A tyrosine on one strand of the target, a LytTR family transcriptional regulator from Lacihabitans, lay against three phenylalanines of the starting 94-residue minibinder, while its backbone paired with a binder strand. All structures and outcomes described here were predicted by computation, and none was tested experimentally.

Target sequence: MKTKTREIVPNEIIHLVADINYTTIYFKDGTSFYSSYALGHFEKKHKLPSNFLRINRSIIINTDFLGKVKNEAGKMYAYLQNGNCFKISRRRTFLFSEFD

Starting binder sequence: MKLDKARVTFSSDKYEIRLFIERLDKDQVVSLDENQIPISVVAEVFEKKDGGELRLIKTKDFYFLFAVDGRSLEDKFENIAEFVIRKILKELEQ

Structure prediction before any mutation:
Amino acid sequence: MKTKTREIVPNEIIHLVADINYTTIYFKDGTSFYSSYALGHFEKKHKLPSNFLRINRSIIINTDFLGKVKNEAGKMYAYLQNGNCFKISRRRTFLFSEFD
Amino acid sequence: MKLDKARVTFSSDKYEIRLFIERLDKDQVVSLDENQIPISVVAEVFEKKDGGELRLIKTKDFYFLFAVDGRSLEDKFENIAEFVIRKILKELEQ
Repeated sequence: MKTKTREIVPNEIIHLVADINYTTIYFKDGTSFYSSYALGHFEKKHKLPSNFLRINRSIIINTDFLGKVKNEAGKMYAYLQNGNCFKISRRRTFLFSEFD
Repeated sequence: MKLDKARVTFSSDKYEIRLFIERLDKDQVVSLDENQIPISVVAEVFEKKDGGELRLIKTKDFYFLFAVDGRSLEDKFENIAEFVIRKILKELEQ
């Protein structure tokens, strides 16, 4: 029996992660897909809504699922509502100045 | 005919991993990019016991959206298989 492919809707995506030759797309229900497109492909205009932000070389987050941003010893971290924590690269910390 | 399915078996001293790779129909594909080939993988992971007996310890599903490019579907399946096997083996070493 074939398994139905899930419809990929941006508001169900929590974050995207560069994973060697693939980009892993993580959904809020805990499932994931592997895309053969590089992470930068998803930053292109009209690929994802503007609430998706790249926070470092490896990660794009959906800010709708952002819980808090913490500065810990001069390093900025994004905490997602699912418990995941990711470092925000120095170049991108200005994107989160209002989350202090 | 079209290449739709593949079966891949990886075997080591401790584990045997069986992959069932299938190209899905385009009407099962969601709207991120119309130029993608959806592929599913079902992985069955077996632990090898002392007598060579296999015990199923894990089943995992993987879903891939592969860009349409000049590479054959056979090449795509091979790439997917290598990635999945290495990812599973890394998890088993934890």

That tyrosine was target Y34, and the phenylalanines were binder F62, F64 and F83. Binder residues 62 to 67 ran alongside target F33 to Y37, a binder helix faced target D19 and Y22, and binder V30 and L32 touched target E7 and I8. Each design below added binder mutations to the running best, initially the starting sequence.

Design 1 changed L to T at position 65 and A to S at position 67, and with these the binder was predicted to bind less avidly. Binder L65 and A67 had rested against target F33 and Y37 while their backbones hydrogen-bonded to the target. The variant could not be placed reliably, so a poor match between the new hydroxyls and those aromatic rings was only an inference.

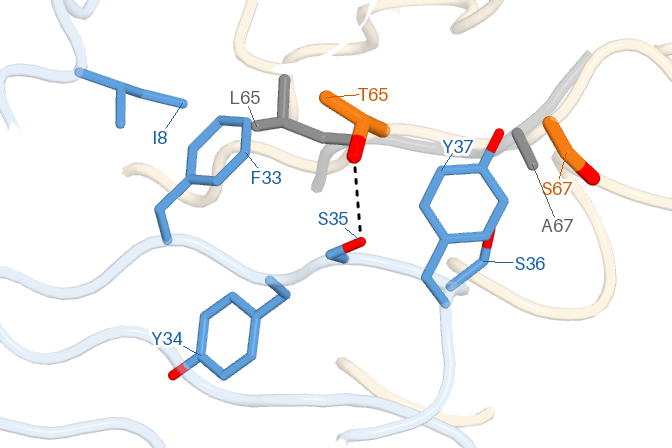
L to T at position 65 and A to S at position 67 near target F33, Y34, S36 and Y37, with old side chains gray, new ones orange and target residues blue. In every panel, a dashed line is a polar contact in that particular model; the text counts only contacts that most of the models share.

Once D to L at position 33 and F to H at position 66 were introduced in design 2, the protein became a tighter binder in the prediction, and both were kept. Binder L33 gave up a salt bridge to target K47 and a hydrogen bond to target Y37, but lay against target Y37 and F42. Binder H66 retained contact with target Y22 and S36 and added a hydrogen bond to the tyrosine. Either the nonpolar contact or the polar ring could have helped.

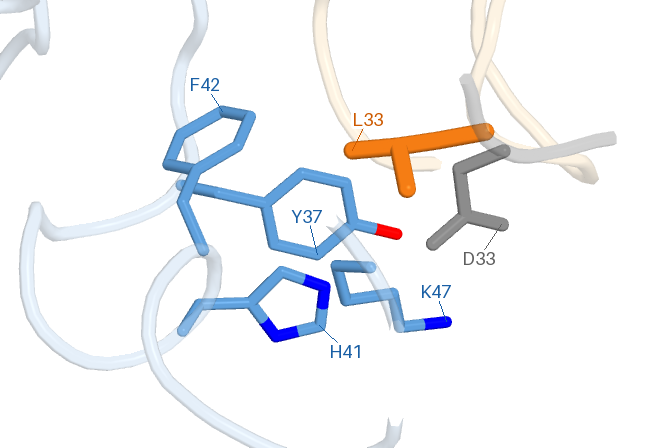
D to L at position 33, with target Y37, H41, F42 and K47.

Design 3 combined L to Q at position 24, Y to W at position 63 and F to Y at position 64, after which predicted binding was sharply reduced. Binder L24 had no stable target contact, whereas Y63 had touched target R6 and F33, and binder F64 target Y22 and Y34. No dependable complex emerged; the larger rings may have crowded the paired strands.

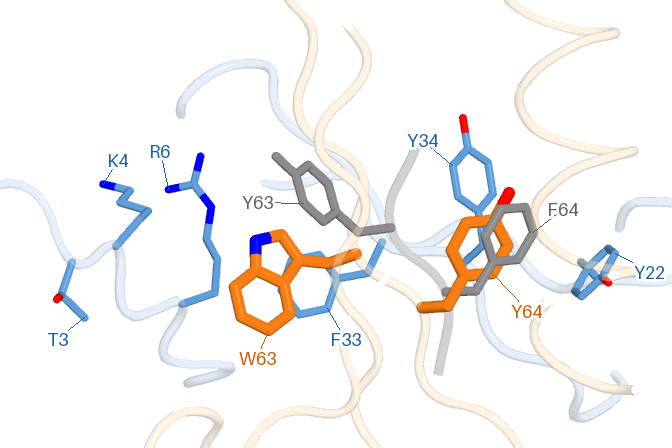
Y to W at position 63 and F to Y at position 64, with target R6, Y22, F33 and Y34.

Design 4 carried V to K at position 30, L to F at position 32 and I to A at position 80. Benchmarked against the running best, it ranked higher for predicted binding and replaced it. Binder L32 had reached target I8 and P10; the larger phenylalanine also covered target V9, I13 and L48, a nonpolar patch suited to a broad ring. Binder K30 kept the backbone bond to target R6 and touched target T5 and E7, and positions 30 and 32 both gained backbone bonds to target I8. Binder A80 made a backbone hydrogen bond to target Y22, which isoleucine had only grazed. The three contributions could not be separated.

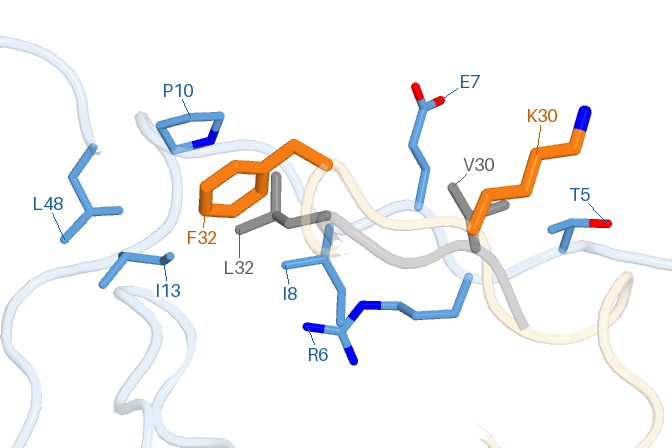
L to F at position 32 and V to K at position 30, with target R6, I8, P10, I13 and L48.

Evaluation of design 5, with F to I at position 62, L to K at position 65 and A to M at position 67, suggested much poorer predicted binding. The original residues had contacted target Y34, F33 and Y37, respectively, and the variant had no trustworthy placement. A charge beside target F33 was one plausible liability.

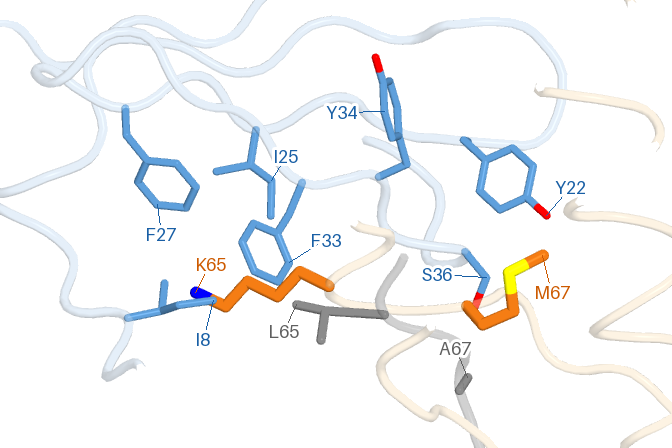
L to K at position 65 and A to M at position 67, overlaid on the earlier design's pose, with target F33, Y34 and S36.

With D to Y at position 27, F to L at position 32 and F to Y at position 62, design 6 was expected to bind less avidly. Binder L32 retained only target L48 from the nonpolar patch, and binder K30 lost its backbone bonds to target R6 and I8. New contacts, including binder Y27 on target R6 and F33 and a salt bridge from binder K30 to target E7, apparently did not compensate. Binder Y62 still met target Y34.

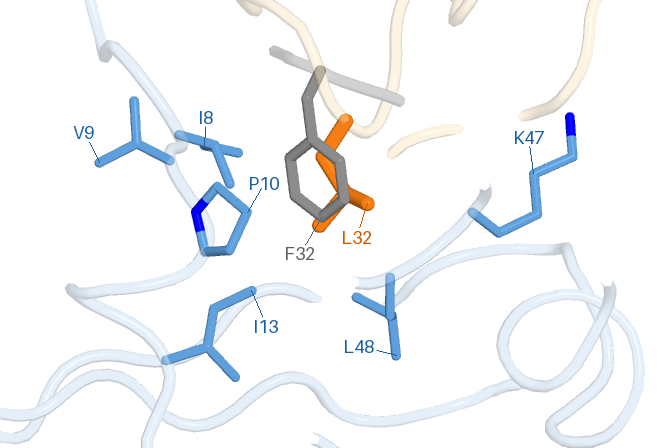
F to L at position 32, with target I8, V9, P10, I13 and L48.

Once design 7 introduced F to Y at position 64 and K to V at position 87, modelled binding became far weaker. Valine could not replace the salt bridge from binder K87 to target D19, and the added hydroxyl may have fitted poorly against target Y22 and Y34. Without a reliable structure, neither explanation could be checked.

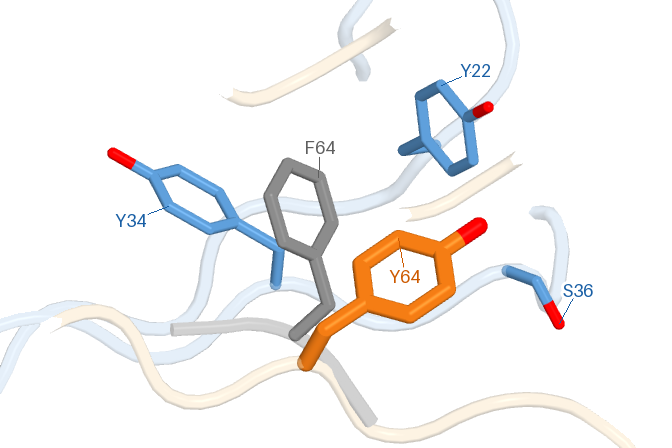
F to Y at position 64, with target Y22, Y34 and S36.

After N to D at position 79 and R to Y at position 86 in design 8, predicted binding improved, and both were carried forward. Binder Y86 settled against target I20, which arginine had scarcely reached, while position 79 only brushed target Y22 before and after. A ring covering a nonpolar side chain offered the likelier explanation, although neither mutation was tried alone.

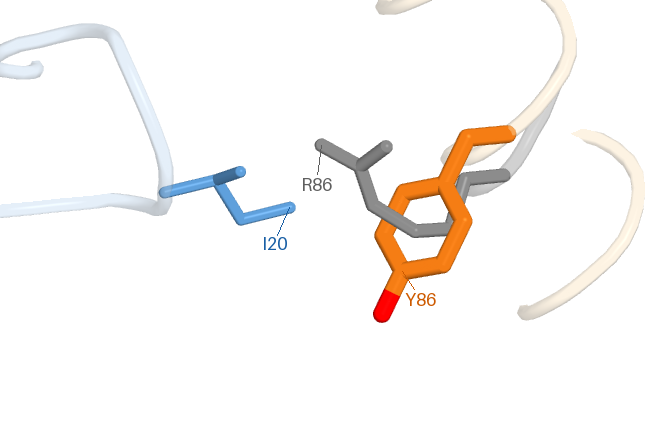
R to Y at position 86, with target I20.

Design 9 changed Q to D at position 28, F to L at position 32 and L to Q at position 65, and ranked far below the running best for predicted binding. Binder positions 28 and 30 lost their backbone bonds to target R6. Position 32 lost its bond to target I8 and its contacts with target V9 and P10, though it gained target F42. Binder Q65 kept the leucine's contacts, so the visible damage lay mainly along the target's N-terminal strand.

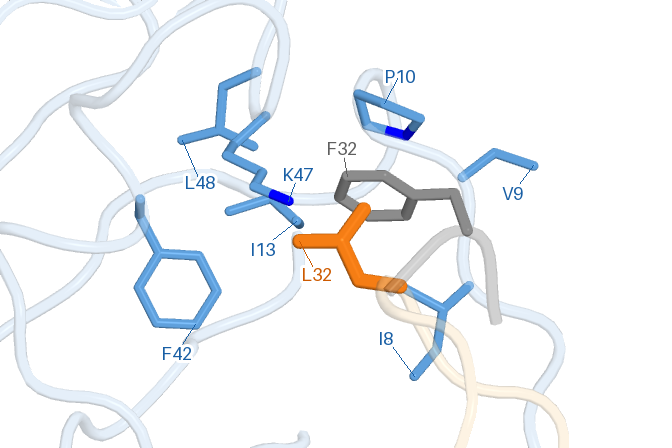
F to L at position 32, with target I8, V9, P10, I13, F42 and L48.

For design 10, with F to Y at position 64, L to V at position 65 and K to E at position 87, the computation suggested much poorer binding. No bound arrangement was well supported. Glutamate may have repelled target D19, the lysine's former partner, while the strand mutations may have disturbed the fit against target Y22, F33 and Y34.

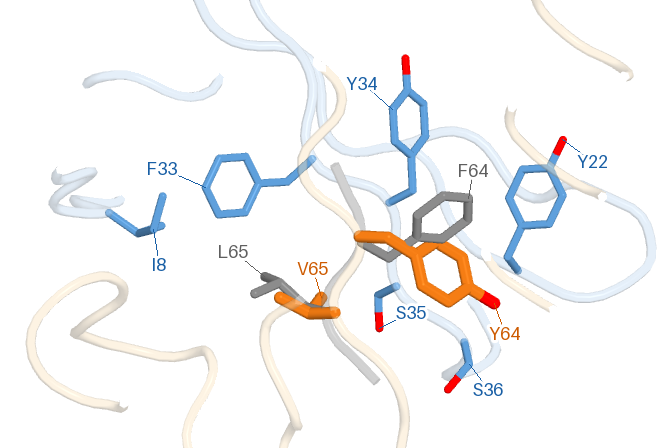
L to V at position 65 and F to Y at position 64, with target Y22, F33, Y34 and S36.

With F to L at position 32 and N to D at position 35, design 11 was predicted to bind about as before and was not adopted. Binder L32 covered only target V9 but kept its backbone bond to target I8, while position 35 lost a marginal contact with target Y37. Binder E34 gained contacts with target Y37 and H41. These gains, or the preserved backbone pairing, may explain why leucine was tolerated here.

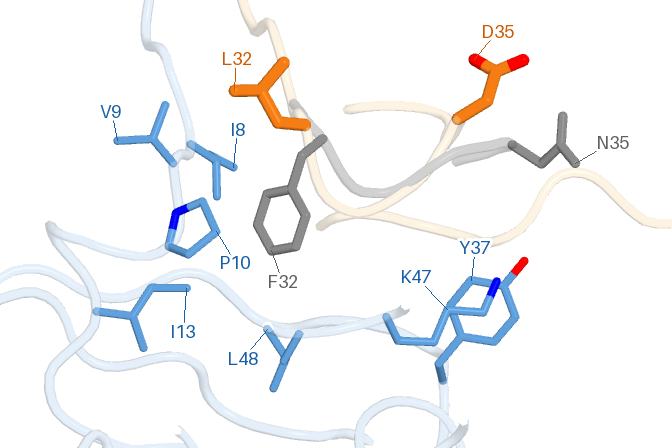
F to L at position 32 and N to D at position 35, with target I8, V9, P10 and Y37.

Once D to E at position 27, K to M at position 30 and L to Q at position 33 were made, design 12 became a weaker binder in the model. Binder E27 and M30 no longer held the target, removing backbone bonds to target T5, R6 and I8, and the polar binder Q33 left target F42. Binder Q28 and F32 also lost contacts, suggesting that the whole segment had loosened.

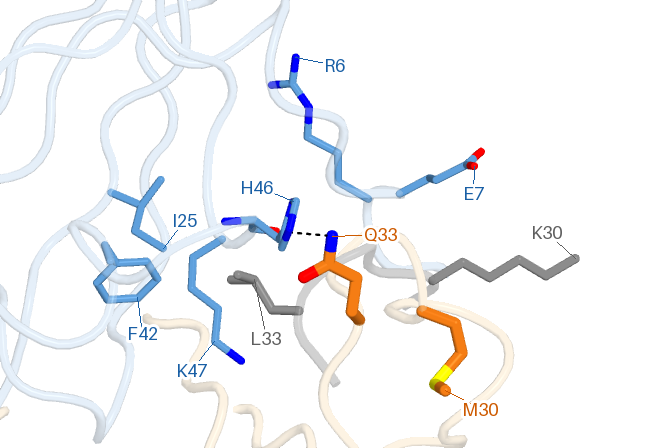
K to M at position 30 and L to Q at position 33, with target R6, E7, F42 and K47.

After E to G at position 34 and F to V at position 64 in design 13, predicted binding was essentially unchanged, and the running best stood. Binder E34 had only skimmed target Y37, so glycine had little to lose. Binder V64 hardly reached target Y22 and Y34, but binder D79 engaged target Y22 and binder H66 moved its hydrogen bond to target S36. This rearrangement may have offset the missing ring.

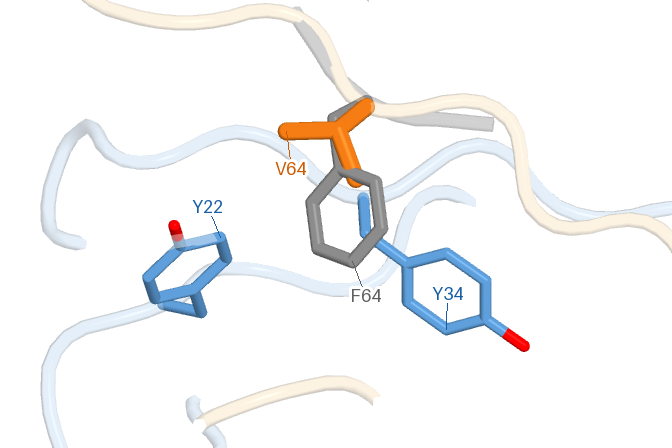
F to V at position 64, with target Y22 and Y34.

Design 14 changed I to L at position 17, S to T at position 31 and A to K at position 67. It ranked above the running best for predicted binding and took its place. Position 17 remained off the interface, binder T31 still touched target I8, and binder K67 preserved the backbone bond to target S36 and contact with target Y37. Binder K30 regained target T5, while binder Q36 lost a hydrogen bond to target S35. These contacts did not clearly explain the gain.

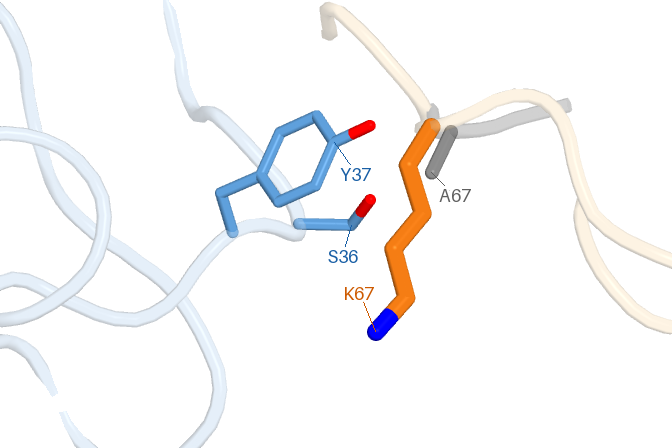
A to K at position 67, with target S36 and Y37.

Modelling design 15, with F to H at position 20 and H to E at position 66, suggested roughly unchanged binding, and neither mutation was kept. Binder position 20 had no lasting target contact in either form. Binder E66, like histidine, lay against and hydrogen-bonded to target Y22, and it added a bond to target S36 without evident benefit.

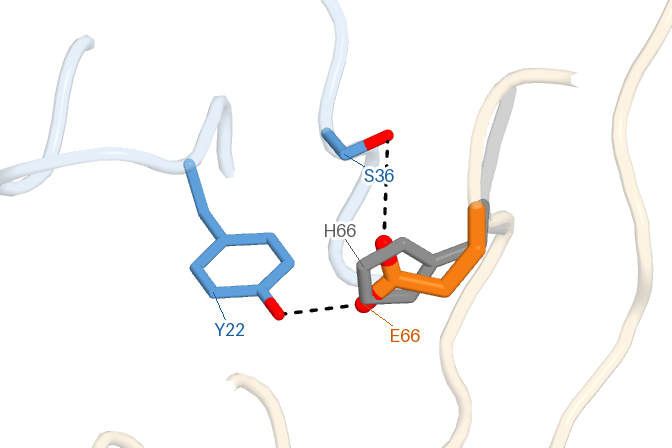
H to E at position 66, with target Y22 and S36.

With F to H at position 20, V to Q at position 42 and H to E at position 66, design 16 was expected to bind much like the running best, which was retained. Binder positions 20 and 42 stayed outside the interface. Glutamate again bonded to target Y22 and S36, consistent with these hydroxyl-bearing residues accepting either polar partner.

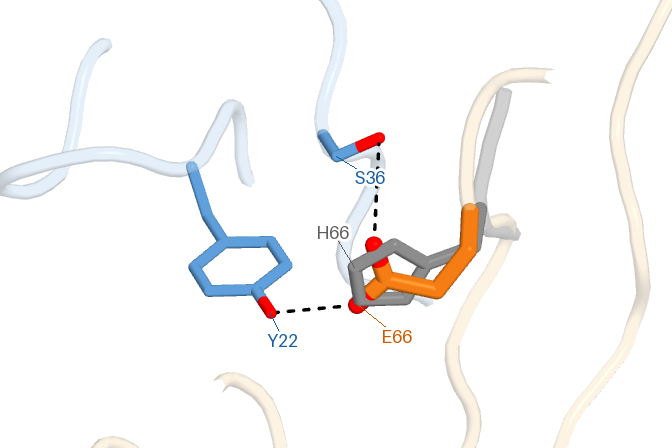
H to E at position 66 in design 16, beside target Y22 and S36.

Once T to I at position 9 and H to E at position 66 were introduced, design 17 was predicted to bind neither more tightly nor more weakly, and was set aside. Binder position 9 made no persistent contact before or after, and glutamate repeated its bonds. Additional hydrogen bonds from binder N35 and Q36 to target Y37 and S35 brought no apparent advantage.

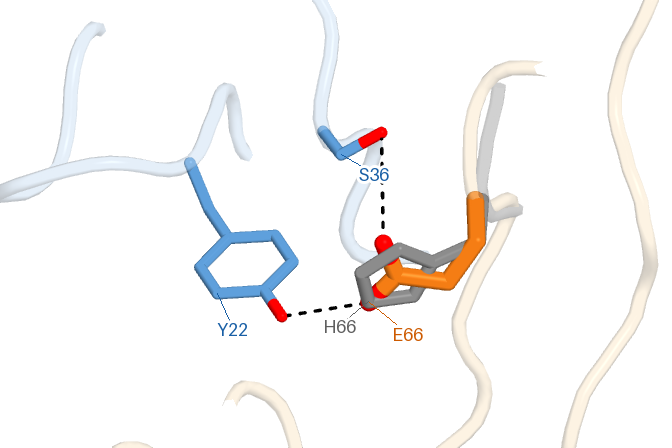
H to E at position 66 in design 17, beside target Y22 and S36.

After K to L at position 30, L to F at position 33 and E to M at position 34 in design 18, predicted binding was greatly reduced. Binder L30 lay against target I8 and F33, but the backbone bonds from binder positions 27, 28 and 30 disappeared. Position 33 lost target F42, and binder M34 made only glancing contacts. The nonpolar side chains may have drawn the segment out of its strand pairing.

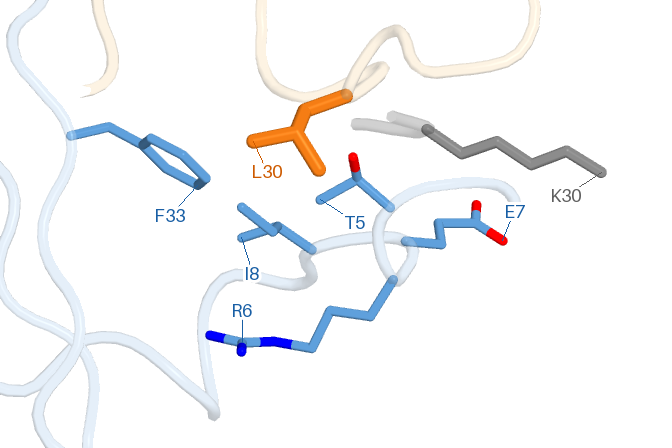
K to L at position 30, with target T5, R6, E7, I8 and F33.

The overall best was design 14, which accumulated the mutations of designs 2, 4, 8 and 14. It ranked far above the start for predicted binding, and its interface was modelled with confidence.

Final binder sequence: MKLDKARVTFSSDKYELRLFIERLDKDQVKTFLENQIPISVVAEVFEKKDGGELRLIKTKDFYFLHKVDGRSLEDKFEDAAEFVIYKILKELEQ

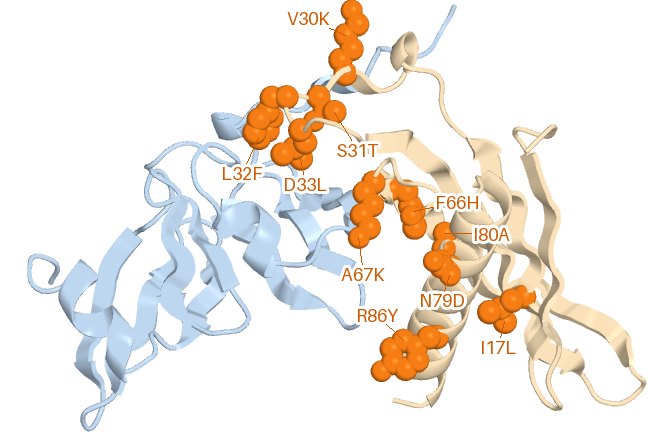
The whole final complex, with the target pale blue, the binder pale orange and side chains that differ from the start as orange spheres.

Overall, the predictions favored a binder that paired its backbone with two stretches of the target, although side-chain preferences were inferred from mutations made in groups. Along target T5 to I8, they favored K at binder position 30, F at 32 over the nonpolar patch, and L at 33 against target F42. Along target F33 to Y37, they favored aromatic residues at binder positions 62 and 63, L at 65, and a hydrogen-bonding H or E at 66, with F or V accepted at 64 and A or K at 67. On the binder helix, the best design placed F83 against target Y22 and Y34, Y86 against target I20, and the positive K87 opposite target D19. The changes to avoid were those seen only in designs with poorer predicted binding, notably replacing binder L65 or K87, placing Y at 64, placing L or M at 30, and breaking the backbone pairing with target R6 and I8.